Biochemist: How does the starting minibinder sit on its target, a ferredoxin from Rhodospirillaceae?

Target: MTDRAIYPADLATACTKKAGQKYQPSNGTEGWCFIEAWCVDCARDAAHRADPALGDGCAILATTMALRVDDEDYPIEWQFGPDGQPRCTAFTAEGMPERCHHTDDLFGGGS

Starting design: GIIELILKVEKYGFNIWFFDYLIELIEKYIEKIKKAKSKDKKEAKKIIKELIRVIEKILKKVLKVLEKKQ

Computed backbone of the complex, before any changes:
């Protein structure tokens, strides 16, 4: 399933050979696409989302902003997946229970 | 403040995508400020102060990573 996909299918196919290799966005627009696909739903960035000025955000995100991809300390968590799409392997979904009949629909219309 | 932080981060040689990311963040906030200014100048000033604090927070986190590598 590629609902967090940020690459067109042809580019993703070309990148399947890079599976497991570290991923760094090529420009700021790609970086924002990745953040919006992964980090905005990630528990690791929740404090920053709640208070952008004071909340501590995801340390992996901060490190990918600071270091070059060829740095040995660059986070492996940002990598190409088996489908060639960039992914964060540390992604932790926050907050919303999966749909379930006894705790249904915490946010009402947002299913 | 921000200028000093940017100069410190620049000394380490930051990523091109991070620079572009900051520019796009500023552009997103400018759109919020324009919309607020048309309705409520007090809200626009609040959003400007938020932008400054957010940029400082991001720069401080990035700098902390860079300094730890030393």
């Amino acid at each position: 399933m590629t609902d967090r996909a940020i690459y067109p299918a042809d580019l993703a196919t070309a990148c399947t050979k890079k599976a497991g290799q570290k991923y760094q966005p090529s420009n700021g627009t790609e970086g924002w696409c990745f953040i919006e696909a992964w980090c905005v739903d990630c528990a690791r960035d929740a404090a920053h989302r709640a208070d952008p000025a004071l909340g501590d955000g995801c340390a992996i995100l901060a490190t990918t902003m600071a270091l070059r991809v060829d740095d040995e300390d660059y986070p492996i968590e940002w990598q190409f997946g088996p489908d060639g799409q960039p992914r964060c392997t540390a992604f932790t979904a926050e907050g919303m229970p999966e749909r379930c009949h006894h705790t249904d629909d915490l946010f009402g219309g947002g299913s | 403040g921000i200028i000093e932080l940017i100069l410190k981060v620049e000394k380490y040689g930051f990523n091109i995508w991070f620079f572009d990311y900051l520019i796009e963040l500023i552009e997103k906030y400018i759109e919020k400020i324009k919309k607020a200014k048309s309705k409520d100048k007090k809200e626009a000033k609040k959003i400007i102060k938020e932008l400054i604090r957010v940029i400082e927070k991001i720069l401080k986190k990035v700098l902390k990573v860079l300094e730890k590598k030393q």

Structural biologist: The structures are computed and every effect rests on a model's assessment of the interface, so nothing here is measured. The binder's second helix lies against the target from Gly28 to Glu36, and the loop before it reaches target Thr64 and Met65. The third helix runs past target residues from Pro52 to Asp73. This design is our first baseline.

Biochemist: What would you anticipate from S38K in the binder?

Structural biologist: Essentially no change in predicted binding. Neither serine nor lysine at this second-helix position keeps any contact with the target, so the baseline stays.

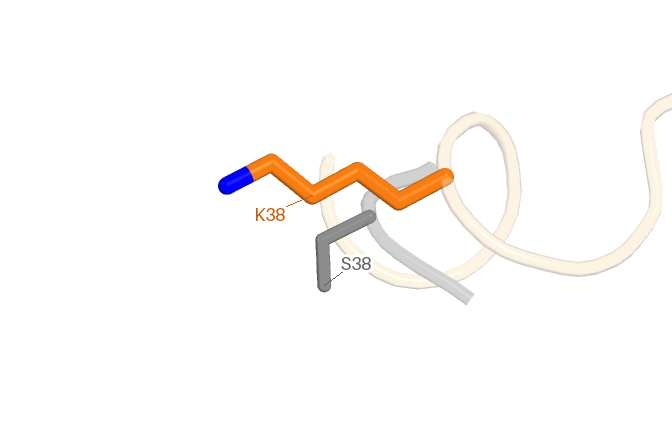
S38K, with no target residue near enough to draw; close-ups show the old side chain in gray, the new in orange and target residues in blue. Only one of the repeated predictions is pictured each time, with dashes for its possible hydrogen bonds; only those that persist from model to model count as bonds in the text.

Biochemist: Does K69L weaken the interaction?

Structural biologist: Yes, it is predicted to. Binder Lys69, at the end of the third helix, touches target Leu67 and forms salt bridges with target Asp71 and Asp73. Leucine cannot pair with those carboxylates, which may be why the mutant has no reliable placement on the target.

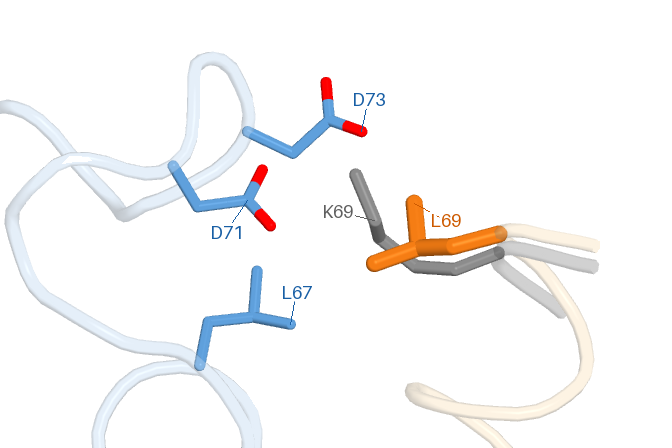
K69L with target Leu67, Asp71 and Asp73.

Biochemist: Does K57M make the binder stick better?

Structural biologist: No, modelled binding stays roughly where it was. On the binder's third helix, Lys57 hydrogen-bonds to the target's Leu54 backbone and pairs with its Asp56. Methionine gives up those bonds and rests against target Ala53 and Leu54, so the charge seems dispensable here.

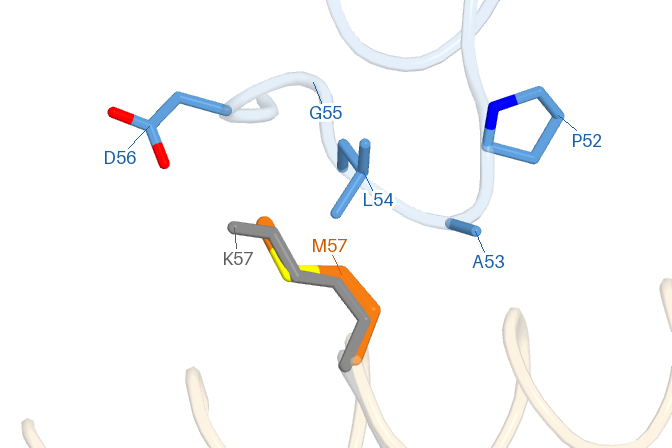
K57M beside the target loop from Pro52 to Asp56.

Biochemist: Does W17H do anything to binding at all?

Structural biologist: Yes, it weakens predicted binding. Trp17, in the binder's loop, nestles among target Gln24, Pro25, Asn27, Gly31, Met65 and Trp78 and hydrogen-bonds to the target's Thr64 backbone. With histidine, the docking becomes uncertain. Its smaller, more polar ring probably cannot fill that site.

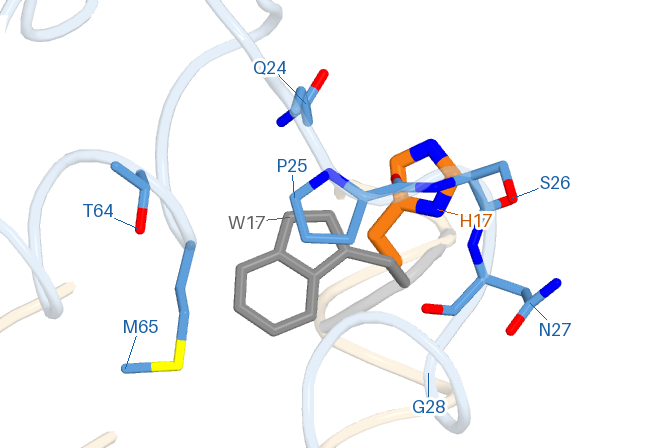
W17H with target Gln24 through Gly28, Thr64 and Met65.

Biochemist: What would you expect from K57R?

Structural biologist: Much the same computed binding. Arginine preserves the salt bridge to target Asp56 and the bond to the target's Leu54 backbone, and also reaches the neighboring Gly55 backbone. That extra bond brings no evident benefit, so lysine stays.

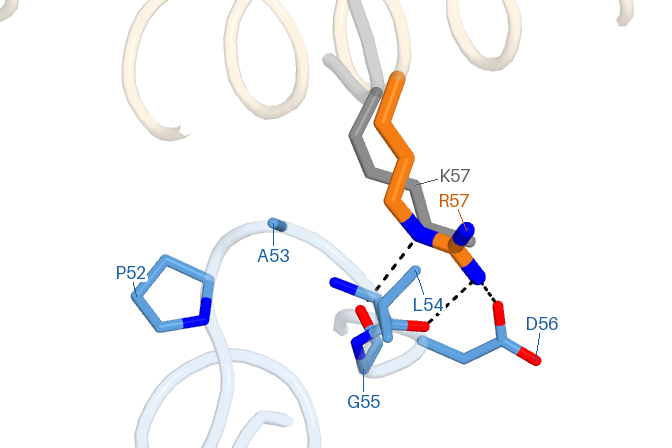
K57R with target Pro52 through Asp56.

Biochemist: Does E24F loosen the interaction?

Structural biologist: No, the predicted interaction is essentially unaffected. Glu24, on the binder's second helix, hydrogen-bonds to the side chain and backbone of target Thr29 and leans on target Trp32. Phenylalanine keeps only the Trp32 contact, and a backbone hydrogen bond between binder Tyr21 and that tryptophan also disappears. Aromatic packing may offset the lost bonds.

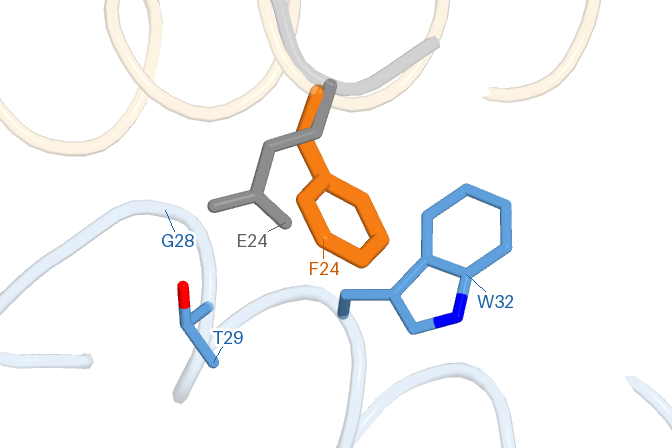
E24F with target Gly28, Thr29 and Trp32.

Biochemist: Does Y21I improve the binder's hold?

Structural biologist: No, it makes predicted binding worse. Tyr21, also on the binder's second helix, lies against target Trp32, Ile35 and Met65, and the mutant cannot be placed with confidence. Isoleucine is hydrophobic too, but presumably lacks the reach and flat face to span those residues.

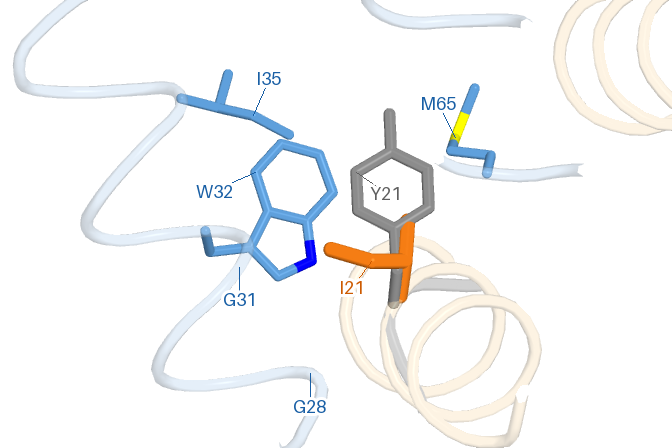
Y21I with target Gly28, Gly31, Trp32, Ile35 and Met65.

Biochemist: Does V65I have any effect?

Structural biologist: Yes, it strengthens predicted binding, and this mutant becomes the baseline. On the binder's third helix, Val65 touches target Thr63, Ala66 and Leu67. Isoleucine's extra carbon lets it reach target Ala62 as well, suggesting a snugger fit. Other contacts shift too: binder Lys57 trades target Leu54 and Asp56 for hydrogen bonds to target His48 and the Pro52 and Gly55 backbones, while binder Asn15 loses its bond to target Thr64.

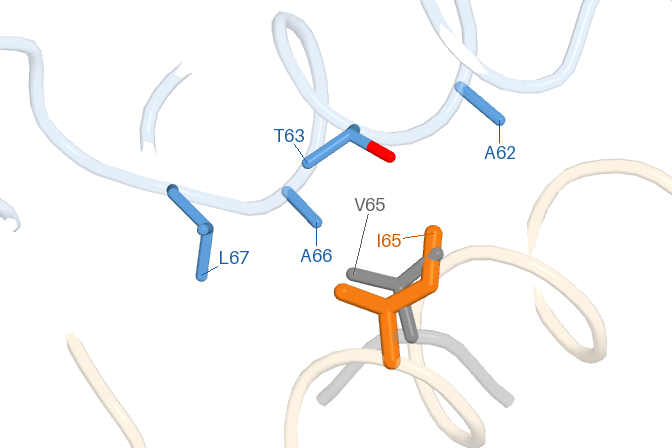
V65I with target Ala62, Thr63, Ala66 and Leu67.

Biochemist: What would you anticipate from E24Q and K28R together?

Structural biologist: A predicted improvement, and both join the baseline. Binder Gln24 still touches target Trp32 and bonds to the target's Thr29 side chain, though no longer to its backbone. A helical turn along, Arg28 does what lysine did, lying against target Trp32 and pairing with target Glu36. Binder Asp20 also gains packing and a backbone hydrogen bond at target Gly28. Neither mutation can be credited separately.

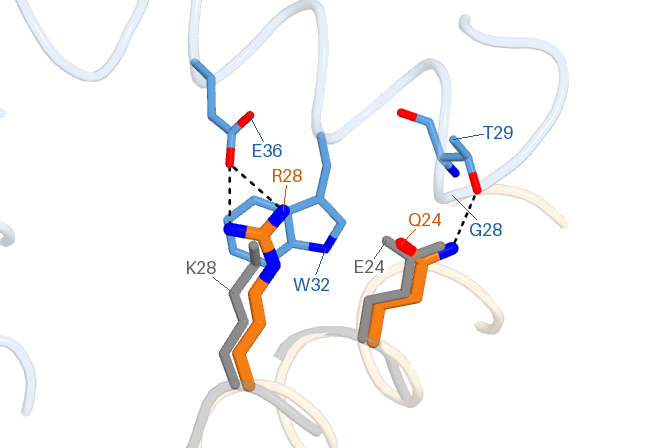
E24Q and K28R with target Gly28, Thr29, Trp32 and Glu36.

Biochemist: Does Q24N weaken the interaction?

Structural biologist: Yes, sharply, in the prediction. Asparagine carries the same amide on a shorter stalk, loses the hydrogen bond to target Thr29 and only grazes target Trp32. Since phenylalanine is tolerated in the starting design without that bond, reaching Trp32 may be what matters most.

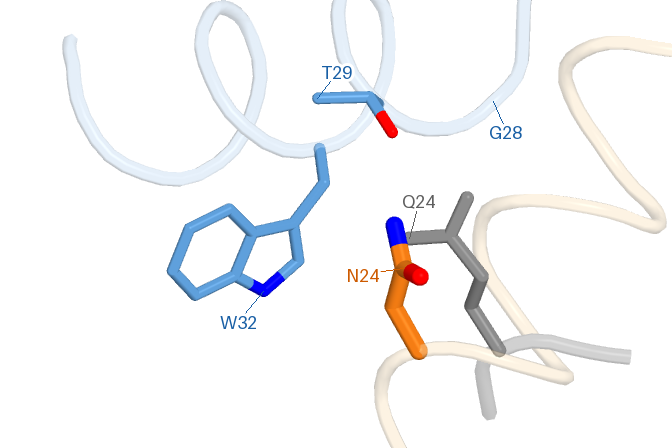
Q24N with target Gly28, Thr29 and Trp32.

Biochemist: Does E50D make the binder stick better?

Structural biologist: No, modelled binding is far worse. In the baseline, Glu50 on the binder's third helix rests on target Pro52, whereas aspartate makes no lasting contact. Binder Lys57 also loses its bonds to target His48 and Pro52, and binder Lys61 its salt bridge to target Asp56. The charge is unchanged, so the shorter side chain plausibly unsettles the hold on this region.

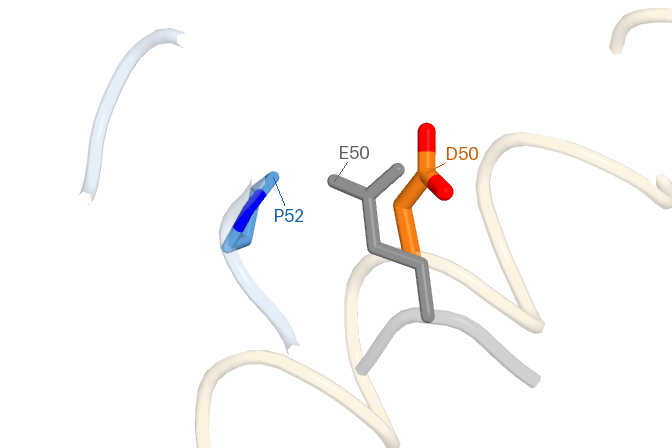
E50D with target Pro52.

Biochemist: Does R28Q do anything to binding?

Structural biologist: Yes, it greatly weakens predicted binding. Glutamine still touches target Trp32 but cannot form the salt bridge to target Glu36, which points to a need for positive charge here.

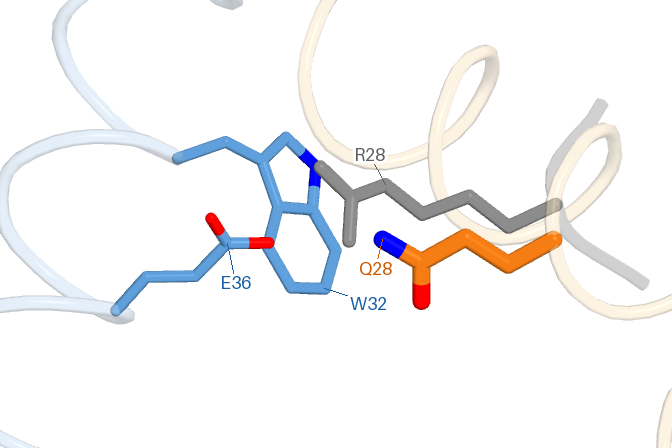
R28Q with target Trp32 and Glu36.

Biochemist: What outcome would you expect for W17L?

Structural biologist: A large predicted decline. Leucine retains target Gln24, Pro25 and Asn27 but loses target Gly31, Thr64, Met65 and Trp78, and its side chain cannot donate a hydrogen bond. Taken with histidine, this suggests the site needs the whole indole ring.

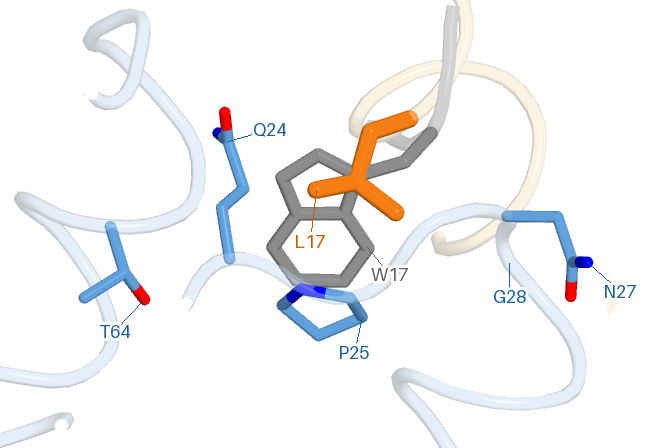
W17L, with the old binder overlaid on the new pose, beside target Gln24, Pro25, Asn27, Gly28 and Thr64.

Biochemist: Do L25Q and K69W together loosen the interaction?

Structural biologist: Yes, computed binding is far weaker, and no dependable arrangement emerges. In the baseline, Leu25 on the binder's second helix touches target Trp32, and binder Lys69 pairs with target Asp71 and Asp73. Making the first polar and the second uncharged could each hurt, but their shares cannot be separated.

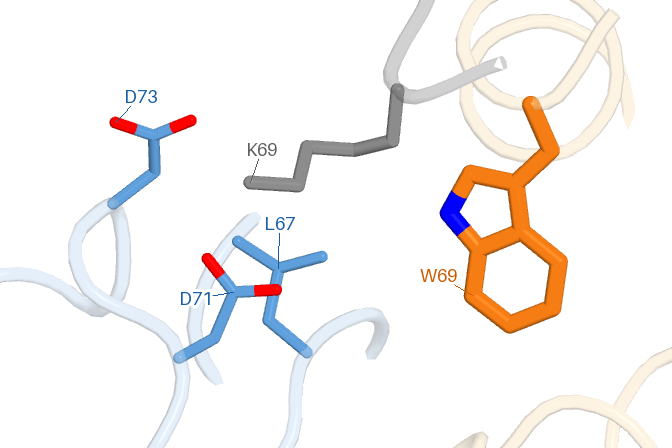
K69W, with the mutant overlaid on the earlier design's pose, beside target Leu67, Asp71 and Asp73.

Biochemist: Does combining F14Y and R28K improve the hold?

Structural biologist: No, it makes predicted binding worse. Phe14 in the binder's loop only brushes target Arg68, and tyrosine finds no steady partner. Binder Lys28 keeps arginine's contacts with target Trp32 and Glu36. These contacts do not explain the decline, and either mutation could be responsible.

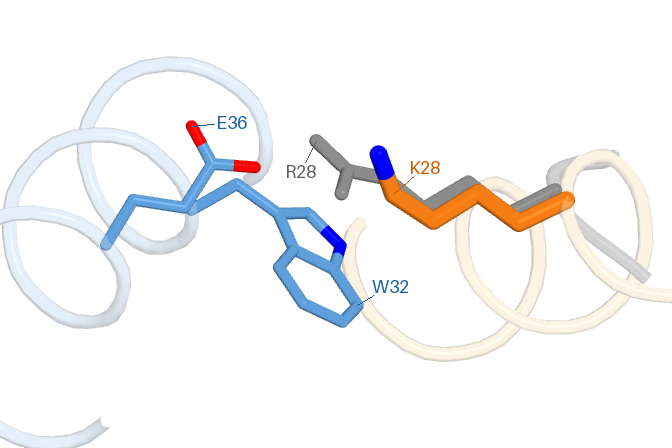
R28K with target Trp32 and Glu36.

Biochemist: Does I58K change anything?

Structural biologist: Not really, it is predicted to be neutral. Ile58 on the binder's third helix scarcely reaches target Met65, and lysine merely skims target His48. Binder Lys57 shifts its bonding from target His48 and Pro52 to target Leu54, and binder Val62 gains contact with target Met65. The position seems peripheral, and the baseline stays.

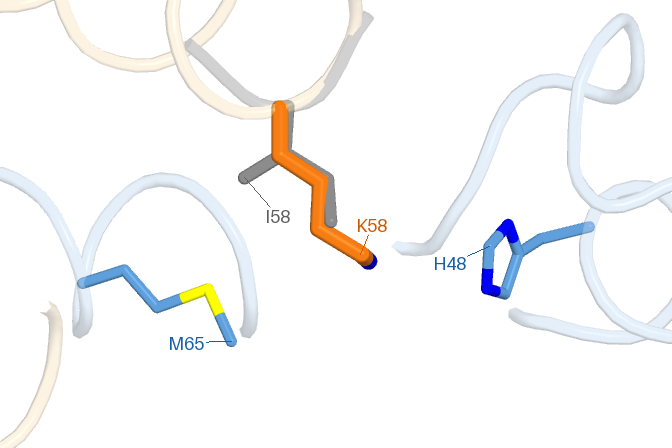
I58K with target His48 and Met65.

Biochemist: Does F18M weaken the interaction?

Structural biologist: Yes, the predicted loss is large. Phe18, at the start of the binder's second helix, sits against target Met65, and the mutant's placement is uncertain. A rigid aromatic ring may suit that sulfur-containing side chain, or brace the binder, better than a flexible methionine.

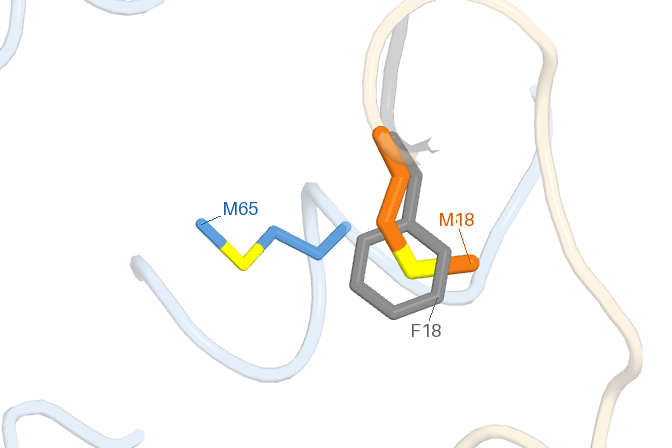
F18M with target Met65.

Biochemist: Does N15T make the binder stick better?

Structural biologist: Yes, it improves predicted binding and is kept. Asn15 in the binder's loop hydrogen-bonds to the backbones of target Met65 and Leu67. Threonine keeps only the Met65 bond but adds packing against target Met65, Ala66 and Leu67, probably helped by its methyl group. Binder Ile16 now touches target Ser26, and binder Trp17 reaches target Ile35.

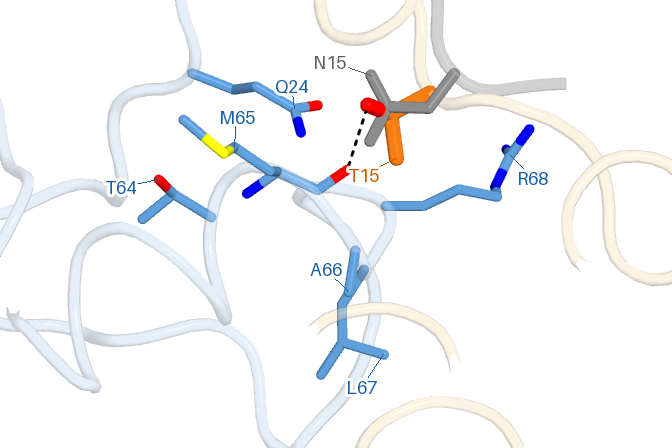
N15T with target Gln24 and Thr64 through Arg68.

Biochemist: Which design comes out best overall?

Structural biologist: The one carrying N15T, E24Q, K28R and V65I. It is predicted to bind far better than the starting design, with a confidently modelled interface.

Final design: GIIELILKVEKYGFTIWFFDYLIQLIERYIEKIKKAKSKDKKEAKKIIKELIRVIEKILKKVLKILEKKQ

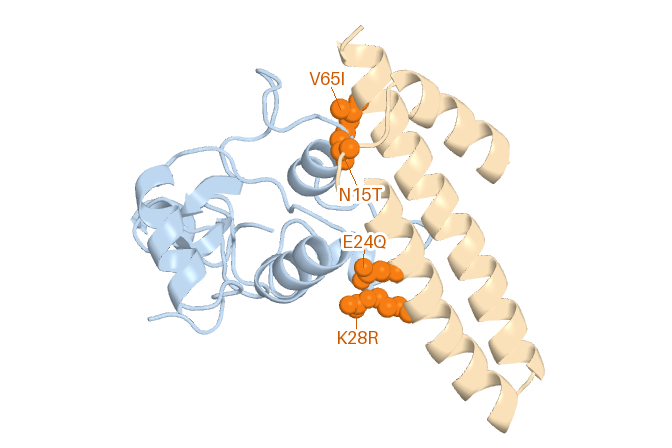
The final complex, with the target pale blue, the binder pale orange and side chains that differ from the start as orange spheres.

Biochemist: So what does this target want from a binder?

Structural biologist: The predictions favor an aromatic core of binder Trp17, Phe18 and Tyr21 around target Met65, with Tyr21 also meeting target Trp32. They favor close packing by binder Thr15 and Ile65 around target Ala66 and Leu67, and positive charges facing the acidic patches: binder Arg28 at target Glu36, and binder Lys69 at target Asp71 and Asp73. Binder positions 24 and 50 seem to need reach, supplied by glutamine and glutamate, while positions 38, 57 and 58 tolerate the substitutions considered. The predictions argue against trading the core aromatics for smaller or aliphatic residues, removing the charge at binder position 28 or 69, or shortening binder Gln24 or Glu50, even when the functional group stays the same.